The target is a DUF4399 domain-containing protein from Gammaproteobacteria.

Target sequence: MQKILLSLALFSLQIFSLELSPGLSNASVYFISPLNNQVVENKFIVKFGLKDFGVAPAGIPLDGTGHHHLIIDSKLPGFDLPIPADKNHVHFGKGQTETQVVLTPGVHTLQLLLGDYRHIPHDPPIFSKRISVNVQSN

Starting minibinder: QNVDVDDFEFSLTPVGIQLDPDGVLYVPYPVRSKKEKGLPLVVDVPKGDLSDEELLAILKEEFVEKYKIYRAMKAAQQ

In silico complex, binder last:
């Protein structure tokens, strides 16, 4: 049983190359909106930008492309593994560049991280500055 | 029809999990070309109770569409 599990893990590693997808030093990902420290309602639109790199749907292995992941109230993950999937890490695998976000009142942080076709960050990684938003109660 | 699924190897072993903005969990599955060296693609399938037959059918259908997009984008890159 343990040999079968080890073989399955090794097979998975062989399909996902350990080599990271190439990033570009001039590439940047950023928020079009909201602005840092913006006061927003509890339901608001987040719009993503990408400069000097291309947006592609997840699963398509093209150099110079990726898709956005939105990180909410969390630090950047490690850059050598798939980006987490939970309430703090939402992926936009169809190449979407905007989303509605619903957050409780208070200060929240937002950050963007680009994932490659395997949902793994590039090398060098392409991420935005972390911004804060002040979510008002209605 | 320019895509022959028999030119590809489909794995039913998932390689992760992803959450989309609508709260839907997706499971990525690798697909490897038998002809194009070093070309692994990934197909994300909504998480669910699928038989192996159902999963394989979905993977093949979704892969054909994704591979057509890949070819078009690659051709556009020159």
């Amino acid at each position: 049983m343990q040999k079968i599990l080890l073989s399955l893990a090794l097979f998975s590693l062989q399909i996902f190359s350990l080599e990271l997808s190439p990033g570009l030093s001039n590439a940047s990902v950023y928020f079009i909106s909201p602005l840092n420290n913006q006061v927003v309602e509890n339901k608001f639109i987040v719009k993503f930008g990408l400069k000097d790199f291309g947006v592609a749907p997840a699963g398509i292995p093209l150099d110079g492309t990726g898709h956005h992941h939105l990180i909410i109230d969390s630090k950047l993950p490690g850059f050598d593994l798939p980006i987490p999937a939970d309430k703090n890490h939402v992926h936009f695998g169809k190449g979407q560049t905007e989303t509605q976000v619903v957050l409780t009142p208070g200060v929240h942080t937002l950050q963007l991280l680009l994932g490659d076709y395997r949902h793994i960050p590039h090398d060098p990684p392409i991420f935005s500055k972390r911004i804060s938003v002040n979510v008002q109660s209605n | 029809q320019n895509v022959d699924v028999d030119d590809f190897e489909f794995s039913l072993t998932p390689v992760g999990i992803q959450l989309d903005p609508d709260g839907v969990l997706y499971v990525p599955y690798p697909v490897r070309s038998k002809k194009e060296k070093g070309l692994p693609l990934v197909v994300d399938v909504p998480k669910g109770d699928l038989s192996d037959e159902e999963l394989l059918a979905i993977l093949k259908e979704e892969f054909v569409e994704k591979y057509k997009i890949y070819r078009a984008m690659k051709a556009a890159q020159q």

All structures and binding effects described here are computed, not measured.

We begin by making Pro21→Tyr/Tyr70→Ile in the binder. Pro21 sits in a loop against the target's Val90 and Phe92, while the helical Tyr70 covers the target's Ile60, Pro61 and Leu62. This pair is expected to weaken the complex greatly. The mutant cannot be placed reliably on the target, perhaps because both hydrophobic patches are disturbed at once. The starting design remains the running best.

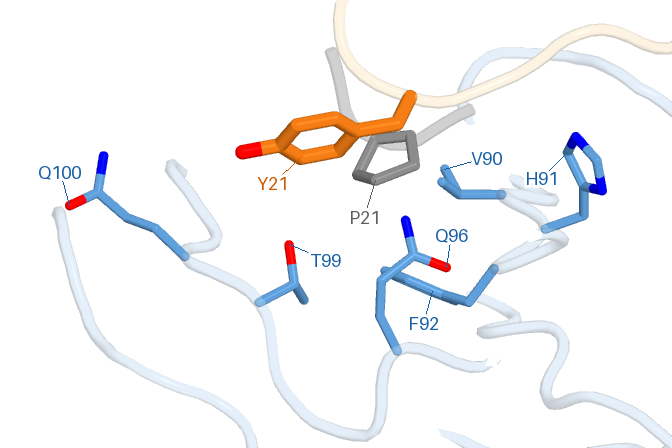
Pro21→Tyr overlaid on the earlier pose near target Val90, His91 and Phe92, with the old side chain gray, the new one orange and target residues blue. These views use one predicted model apiece and draw its polar contacts as dashes; the text goes by what most predictions agree on, which may be fewer bonds.

Next comes Thr13→Phe/Tyr70→Val/Met73→Val. Loop residue Thr13 has no lasting contact, and Met73 lies beside Tyr70 on the helix, touching the target's Ala56 and Leu62. We'd expect binding far weaker than the running best's. Again no trustworthy pose emerges. Valine is short and suits helices poorly, so it may fail to cover this patch.

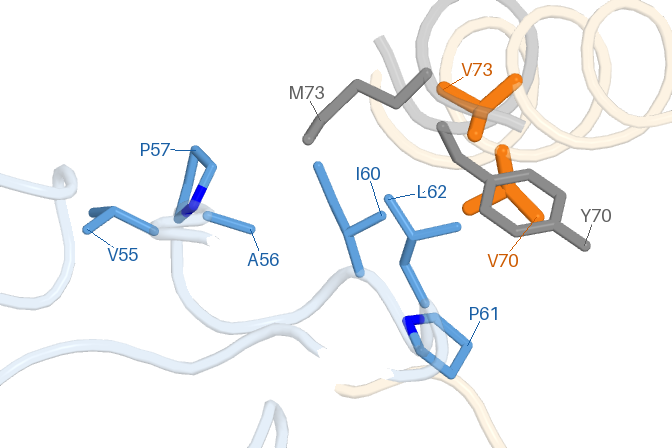
Tyr70→Val and Met73→Val near target Ala56, Ile60, Pro61 and Leu62.

Pro28→Ala/Pro40→Glu replaces two strand prolines. Pro28 has no regular partner, and Pro40 rests on the target's Tyr117. With these mutations, the binder is predicted to hold much more tightly, and this becomes the running best. The contacts do not explain the gain: Ala28 adds no firm contact, Glu40 only grazes target Pro61 and Tyr117, and the binder's Gln77 loses a hydrogen bond to the backbone of target Asp63. Proline lacks a backbone amide hydrogen, so removing it may let the strands pair better.

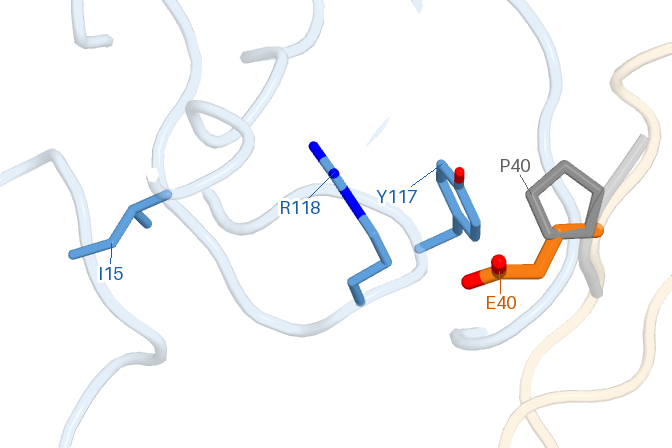
Pro40→Glu near target Ile15, Tyr117 and Arg118.

Now consider Gln18→Tyr/Val42→Ile/Lys66→Leu. Gln18, on a strand, hydrogen-bonds to the backbone of target Ile83 and lies against His91 and His119. Val42 pairs its backbone with target Gly59 and touches Tyr117 and Arg118. The helical Lys66 hydrogen-bonds to the backbone of target Ala58 and leans on Gly59 and Ile60. The combination makes for a worse predicted binder. Ile42 keeps its backbone pairing, but Tyr18 and Leu66 keep only their packing, so the lost hydrogen bonds may matter.

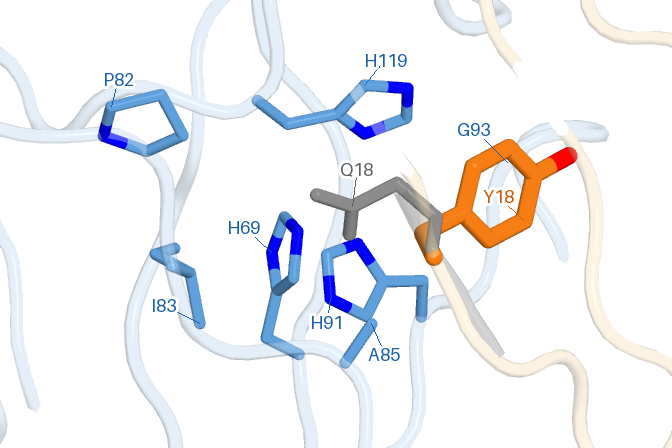
Gln18→Tyr near target Ile83, His91 and His119.

Pro21→Ala/Leu41→Ala/Lys66→Asn shrinks three side chains, including strand residue Leu41, which touches the target's Pro61. This sequence is modelled to bind more loosely. Ala21 keeps only target Phe92, while Ala41 and Asn66 reach only Ile60. Neighboring contacts shift, and the binder's Leu39 picks up target Pro61, but this apparently does not repay the lost surface.

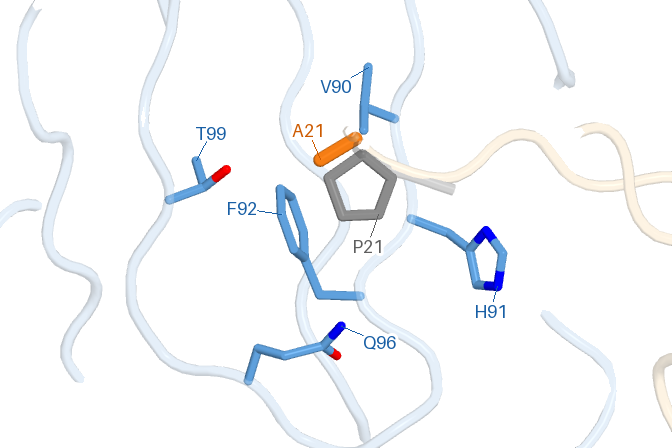
Pro21→Ala near target Val90 and Phe92.

Pro21→Tyr/Asp44→Thr changes the proline beside target Val90 and Phe92, along with a strand aspartate that hydrogen-bonds to target His119. If we introduce both, the prediction is much looser binding. Tyr21 trades Val90 for the target's Gln96, Thr44 loses hold of the histidine, and the binder's Leu19 loses its backbone bond to target His91. The larger ring may push that strand out of position, though the missing aspartate could matter as much.

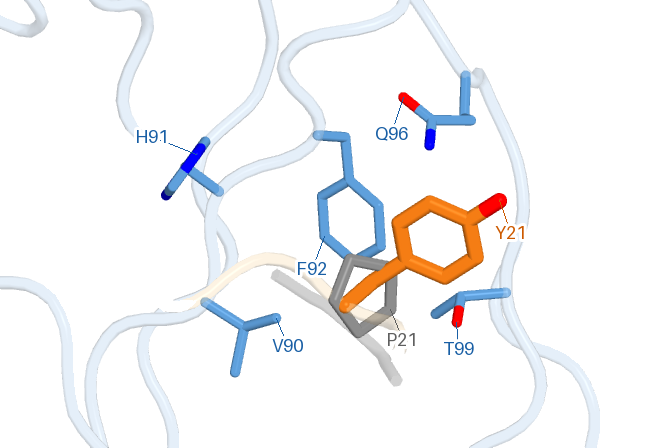
Pro21→Tyr near target Val90, His91, Phe92 and Gln96.

Lys66→Leu/Ile69→Leu alters two helical residues that both touch the target's Ile60. It is expected to leave the complex about as strong as before, and the running best stands. Both leucines still meet Ile60, although the hydrogen bond to target Ala58 disappears. That bond thus looks dispensable, which suggests that the earlier loss with Gln18→Tyr/Val42→Ile/Lys66→Leu owes more to position 18 or 42.

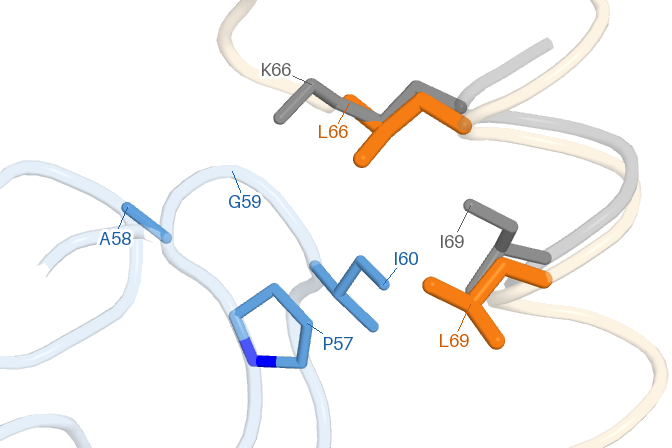
Lys66→Leu and Ile69→Leu near target Ala58, Gly59 and Ile60.

Glu40→Trp/Lys66→Tyr puts aromatic rings where glutamate brushes target Pro61 and Tyr117 and lysine lies along target Ala58 to Ile60. For this mutant, we'd expect binding far weaker than the running best's. Trp40 turns to the target's Ile15, and Tyr66 keeps Gly59 and Ile60 without the hydrogen bond. Since losing that bond was tolerated with leucine, bulk at either position is a likelier cause.

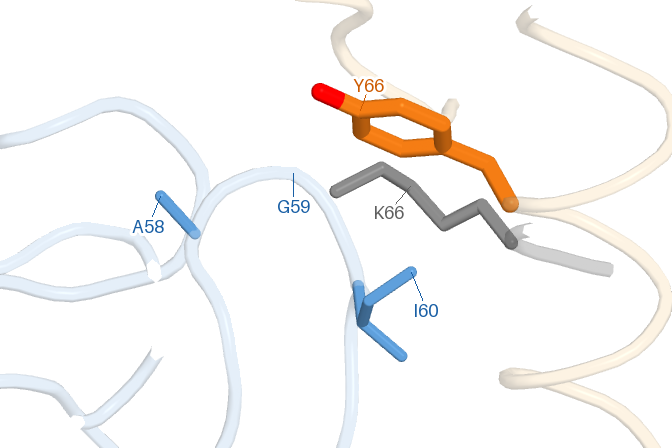
Lys66→Tyr near target Ala58, Gly59 and Ile60.

Gly16→Ser/Ile17→Glu/Pro30→Ala changes three strand residues, of which only Ile17 is in regular contact, with the target's Ala85. Once it is adopted, the binder is predicted to bind more tightly, giving a new running best. Ser16 meets target Pro82, Glu17 skims Ile83 and Ala85, and Ala30 stays clear. The binder's Glu40 also gains a hydrogen bond to target Tyr117. Replacing glycine and proline may steady the sheet, but no single mutation can be credited.

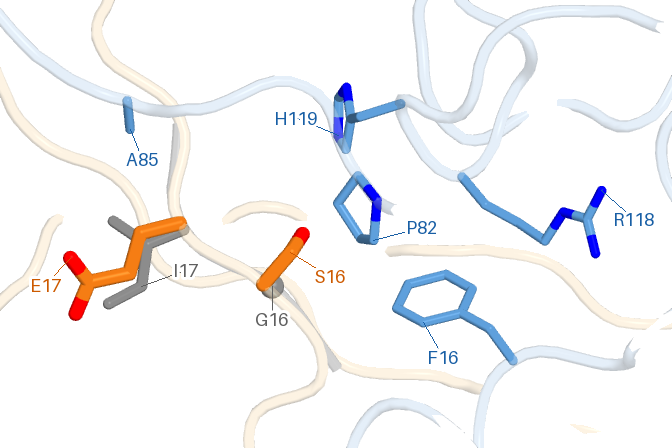
Gly16→Ser and Ile17→Glu near target Pro82, Ala85 and His119.

Asn2→Pro/Leu50→Tyr involves two loop residues with no persistent target contact. It makes for an essentially unchanged binder in the prediction and is not carried forward. Neither new residue engages the target, which probably explains the indifference.

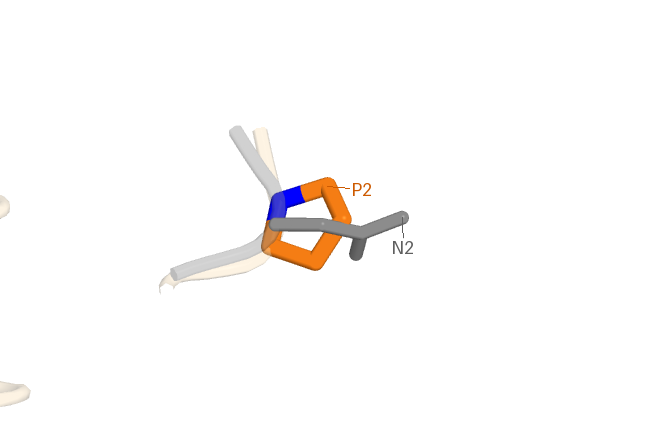
Asn2→Pro, with no target residue near enough to draw.

Glu17→Met/Gln18→Phe/Leu19→Met rewrites a stretch of strand. Glu17 skims the target, Gln18 bonds to target Ile83, and Leu19 rests on target Ala85 and Asp86 while pairing its backbone with His91. This sequence is computed to bind more loosely. Met17 remains peripheral, and Met19 keeps the pairing but slides from Ala85 toward target Lys87. Phe18, like tyrosine before it, touches both histidines without bonding to Ile83, again suggesting that glutamine's amide is useful.

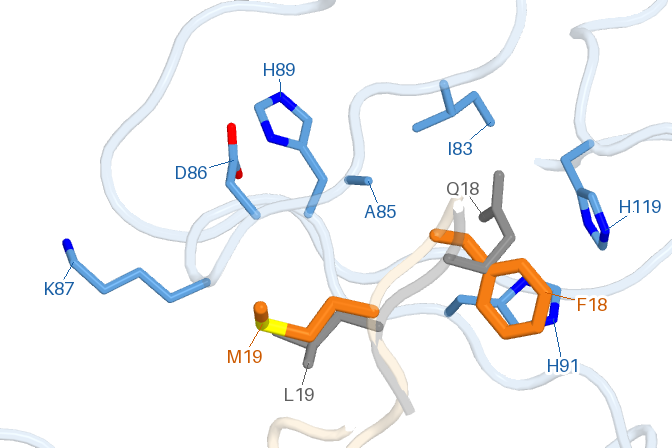
Gln18→Phe and Leu19→Met near target Ile83, Ala85, Asp86, Lys87 and His91.

In Ser16→Asp/Lys66→Glu/Tyr70→Leu, the old serine touches target Pro82, and the lysine and tyrosine together cover target Ala58 to Leu62. If we introduce these mutations, we should see much looser predicted binding. The binder takes a different pose, with Asp16 forming salt bridges to target Lys75 and Arg130, and Glu66 and Leu70 lying near target Asn36 to Gln38. These contacts probably reflect the loss of the original fit more than a useful new site.

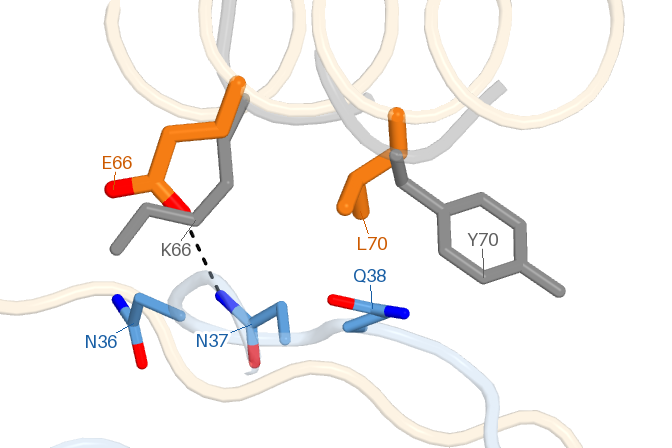
Lys66→Glu and Tyr70→Leu near target Asn36, Asn37 and Gln38, with the old binder overlaid on the mutant's pose.

Pro14→Leu/Pro21→Trp/Leu41→Arg changes a loop proline with no regular partner, the proline on target Val90 and Phe92, and the leucine on target Pro61. It is expected to weaken the complex severely. No dependable pose is found, so we can only infer that a large ring at 21 or a charge at 41 fits these nonpolar spots poorly.

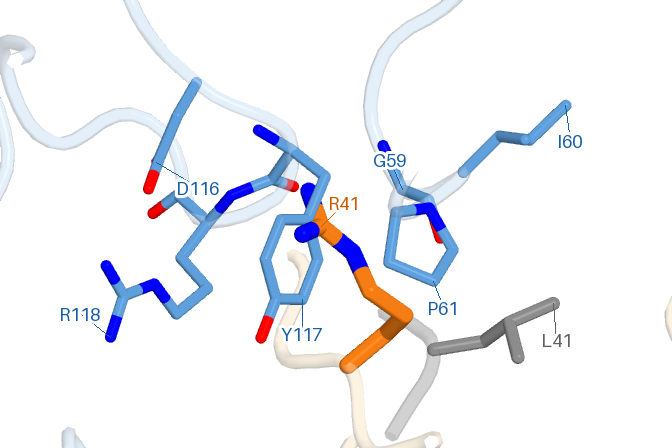
Leu41→Arg overlaid on the earlier pose near target Ile60, Pro61 and Tyr117.

Leu19→Ser/Leu41→Lys puts polar side chains in place of the leucines on target Ala85 and Asp86 and on target Pro61. We'd expect far weaker binding than the running best's. The placement is again uncertain, plausibly because both strands lose hydrophobic support.

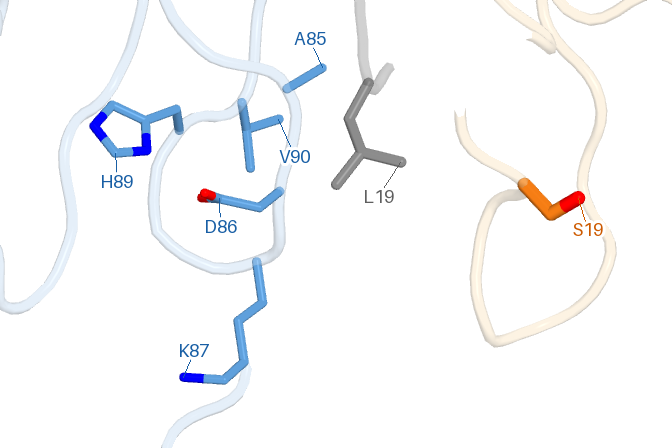
Leu19→Ser overlaid on the earlier pose near target Ala85, Asp86 and Lys87.

Leu19→Glu/Pro21→His/Glu40→Met changes the residues on target Ala85 and Asp86, on Val90 and Phe92, and on Tyr117, respectively. With these in place, the binder is predicted to hold far more loosely. Glu19 keeps its backbone pairing but loses Ala85 and sits against the like-charged Asp86, which may repel it. His21 loses Val90, and Met40 touches target Tyr117 and Arg118 without the hydrogen bond.

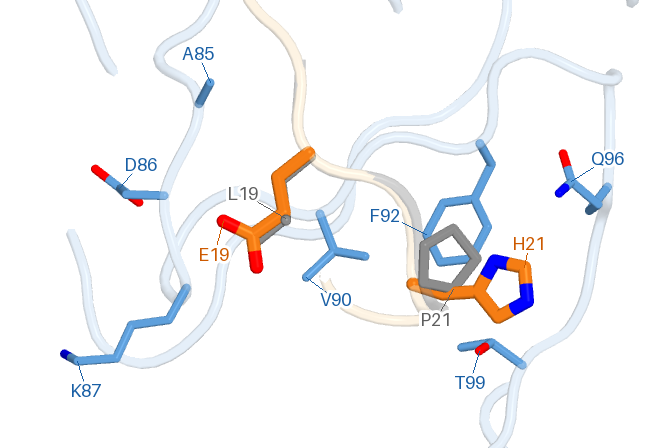
Leu19→Glu and Pro21→His near target Ala85, Asp86, Val90 and Phe92.

In Ala28→Met/Tyr70→Glu, the old alanine just brushes target His119, and the tyrosine spans target Ile60 to Leu62. The pair makes for a much worse predicted binder. Met28 reaches target Arg118 and His119, but Glu70 keeps only Ile60. The binder's Glu40 also loses its hydrogen bond, and Lys66 lets go of target Gly59. A carboxylate is probably a poor substitute for a ring on this hydrophobic loop.

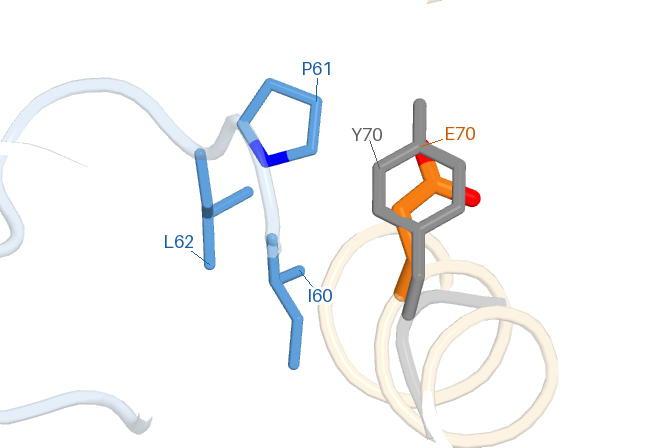
Tyr70→Glu near target Ile60, Pro61 and Leu62.

The best design overall carries Gly16→Ser/Ile17→Glu/Pro28→Ala/Pro30→Ala/Pro40→Glu. It is predicted to bind far better than the start, with a confidently modelled interface.

Final sequence: QNVDVDDFEFSLTPVSEQLDPDGVLYVAYAVRSKKEKGLELVVDVPKGDLSDEELLAILKEEFVEKYKIYRAMKAAQQ

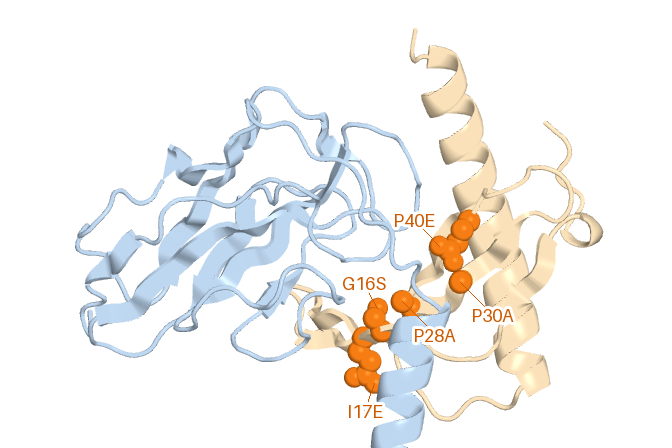
The final complex, with the target pale blue, the binder pale orange and side chains that differ from the start as orange spheres.

The predictions favor a binder that pairs its backbone with the target at two places, Leu19 with target His91 and Val42 with target Gly59, and covers the nearby hydrophobic surface. The target loop from Ile60 to Leu62 appears to want the ring of the binder's Tyr70, supported by Leu41, Ile69, Met73 and Lys74. Every mutant replacing Tyr70 fares far worse in the models, though each carries other mutations too. Binder positions 66 and 69 tolerate leucine together.

At the other patch, the predictions favor leucine at binder position 19 and a compact proline at 21, against target Val90 and Phe92. They also favor polar binder side chains that find partners on the target: Gln18 with the Ile83 backbone, Asp20 with His91, Glu40 with Tyr117 and Asp44 with His119. Ser16 adds a small contact with target Pro82.

The changes to avoid, judging from these combined mutations, are aromatic residues at binder positions 18 and 21, polar or charged ones at 19 and 41, bulky rings at 40 and 66 together, and smaller or acidic residues at 70. Both predicted gains come with replacing strand prolines, so a well-formed sheet may matter as much as any added contact.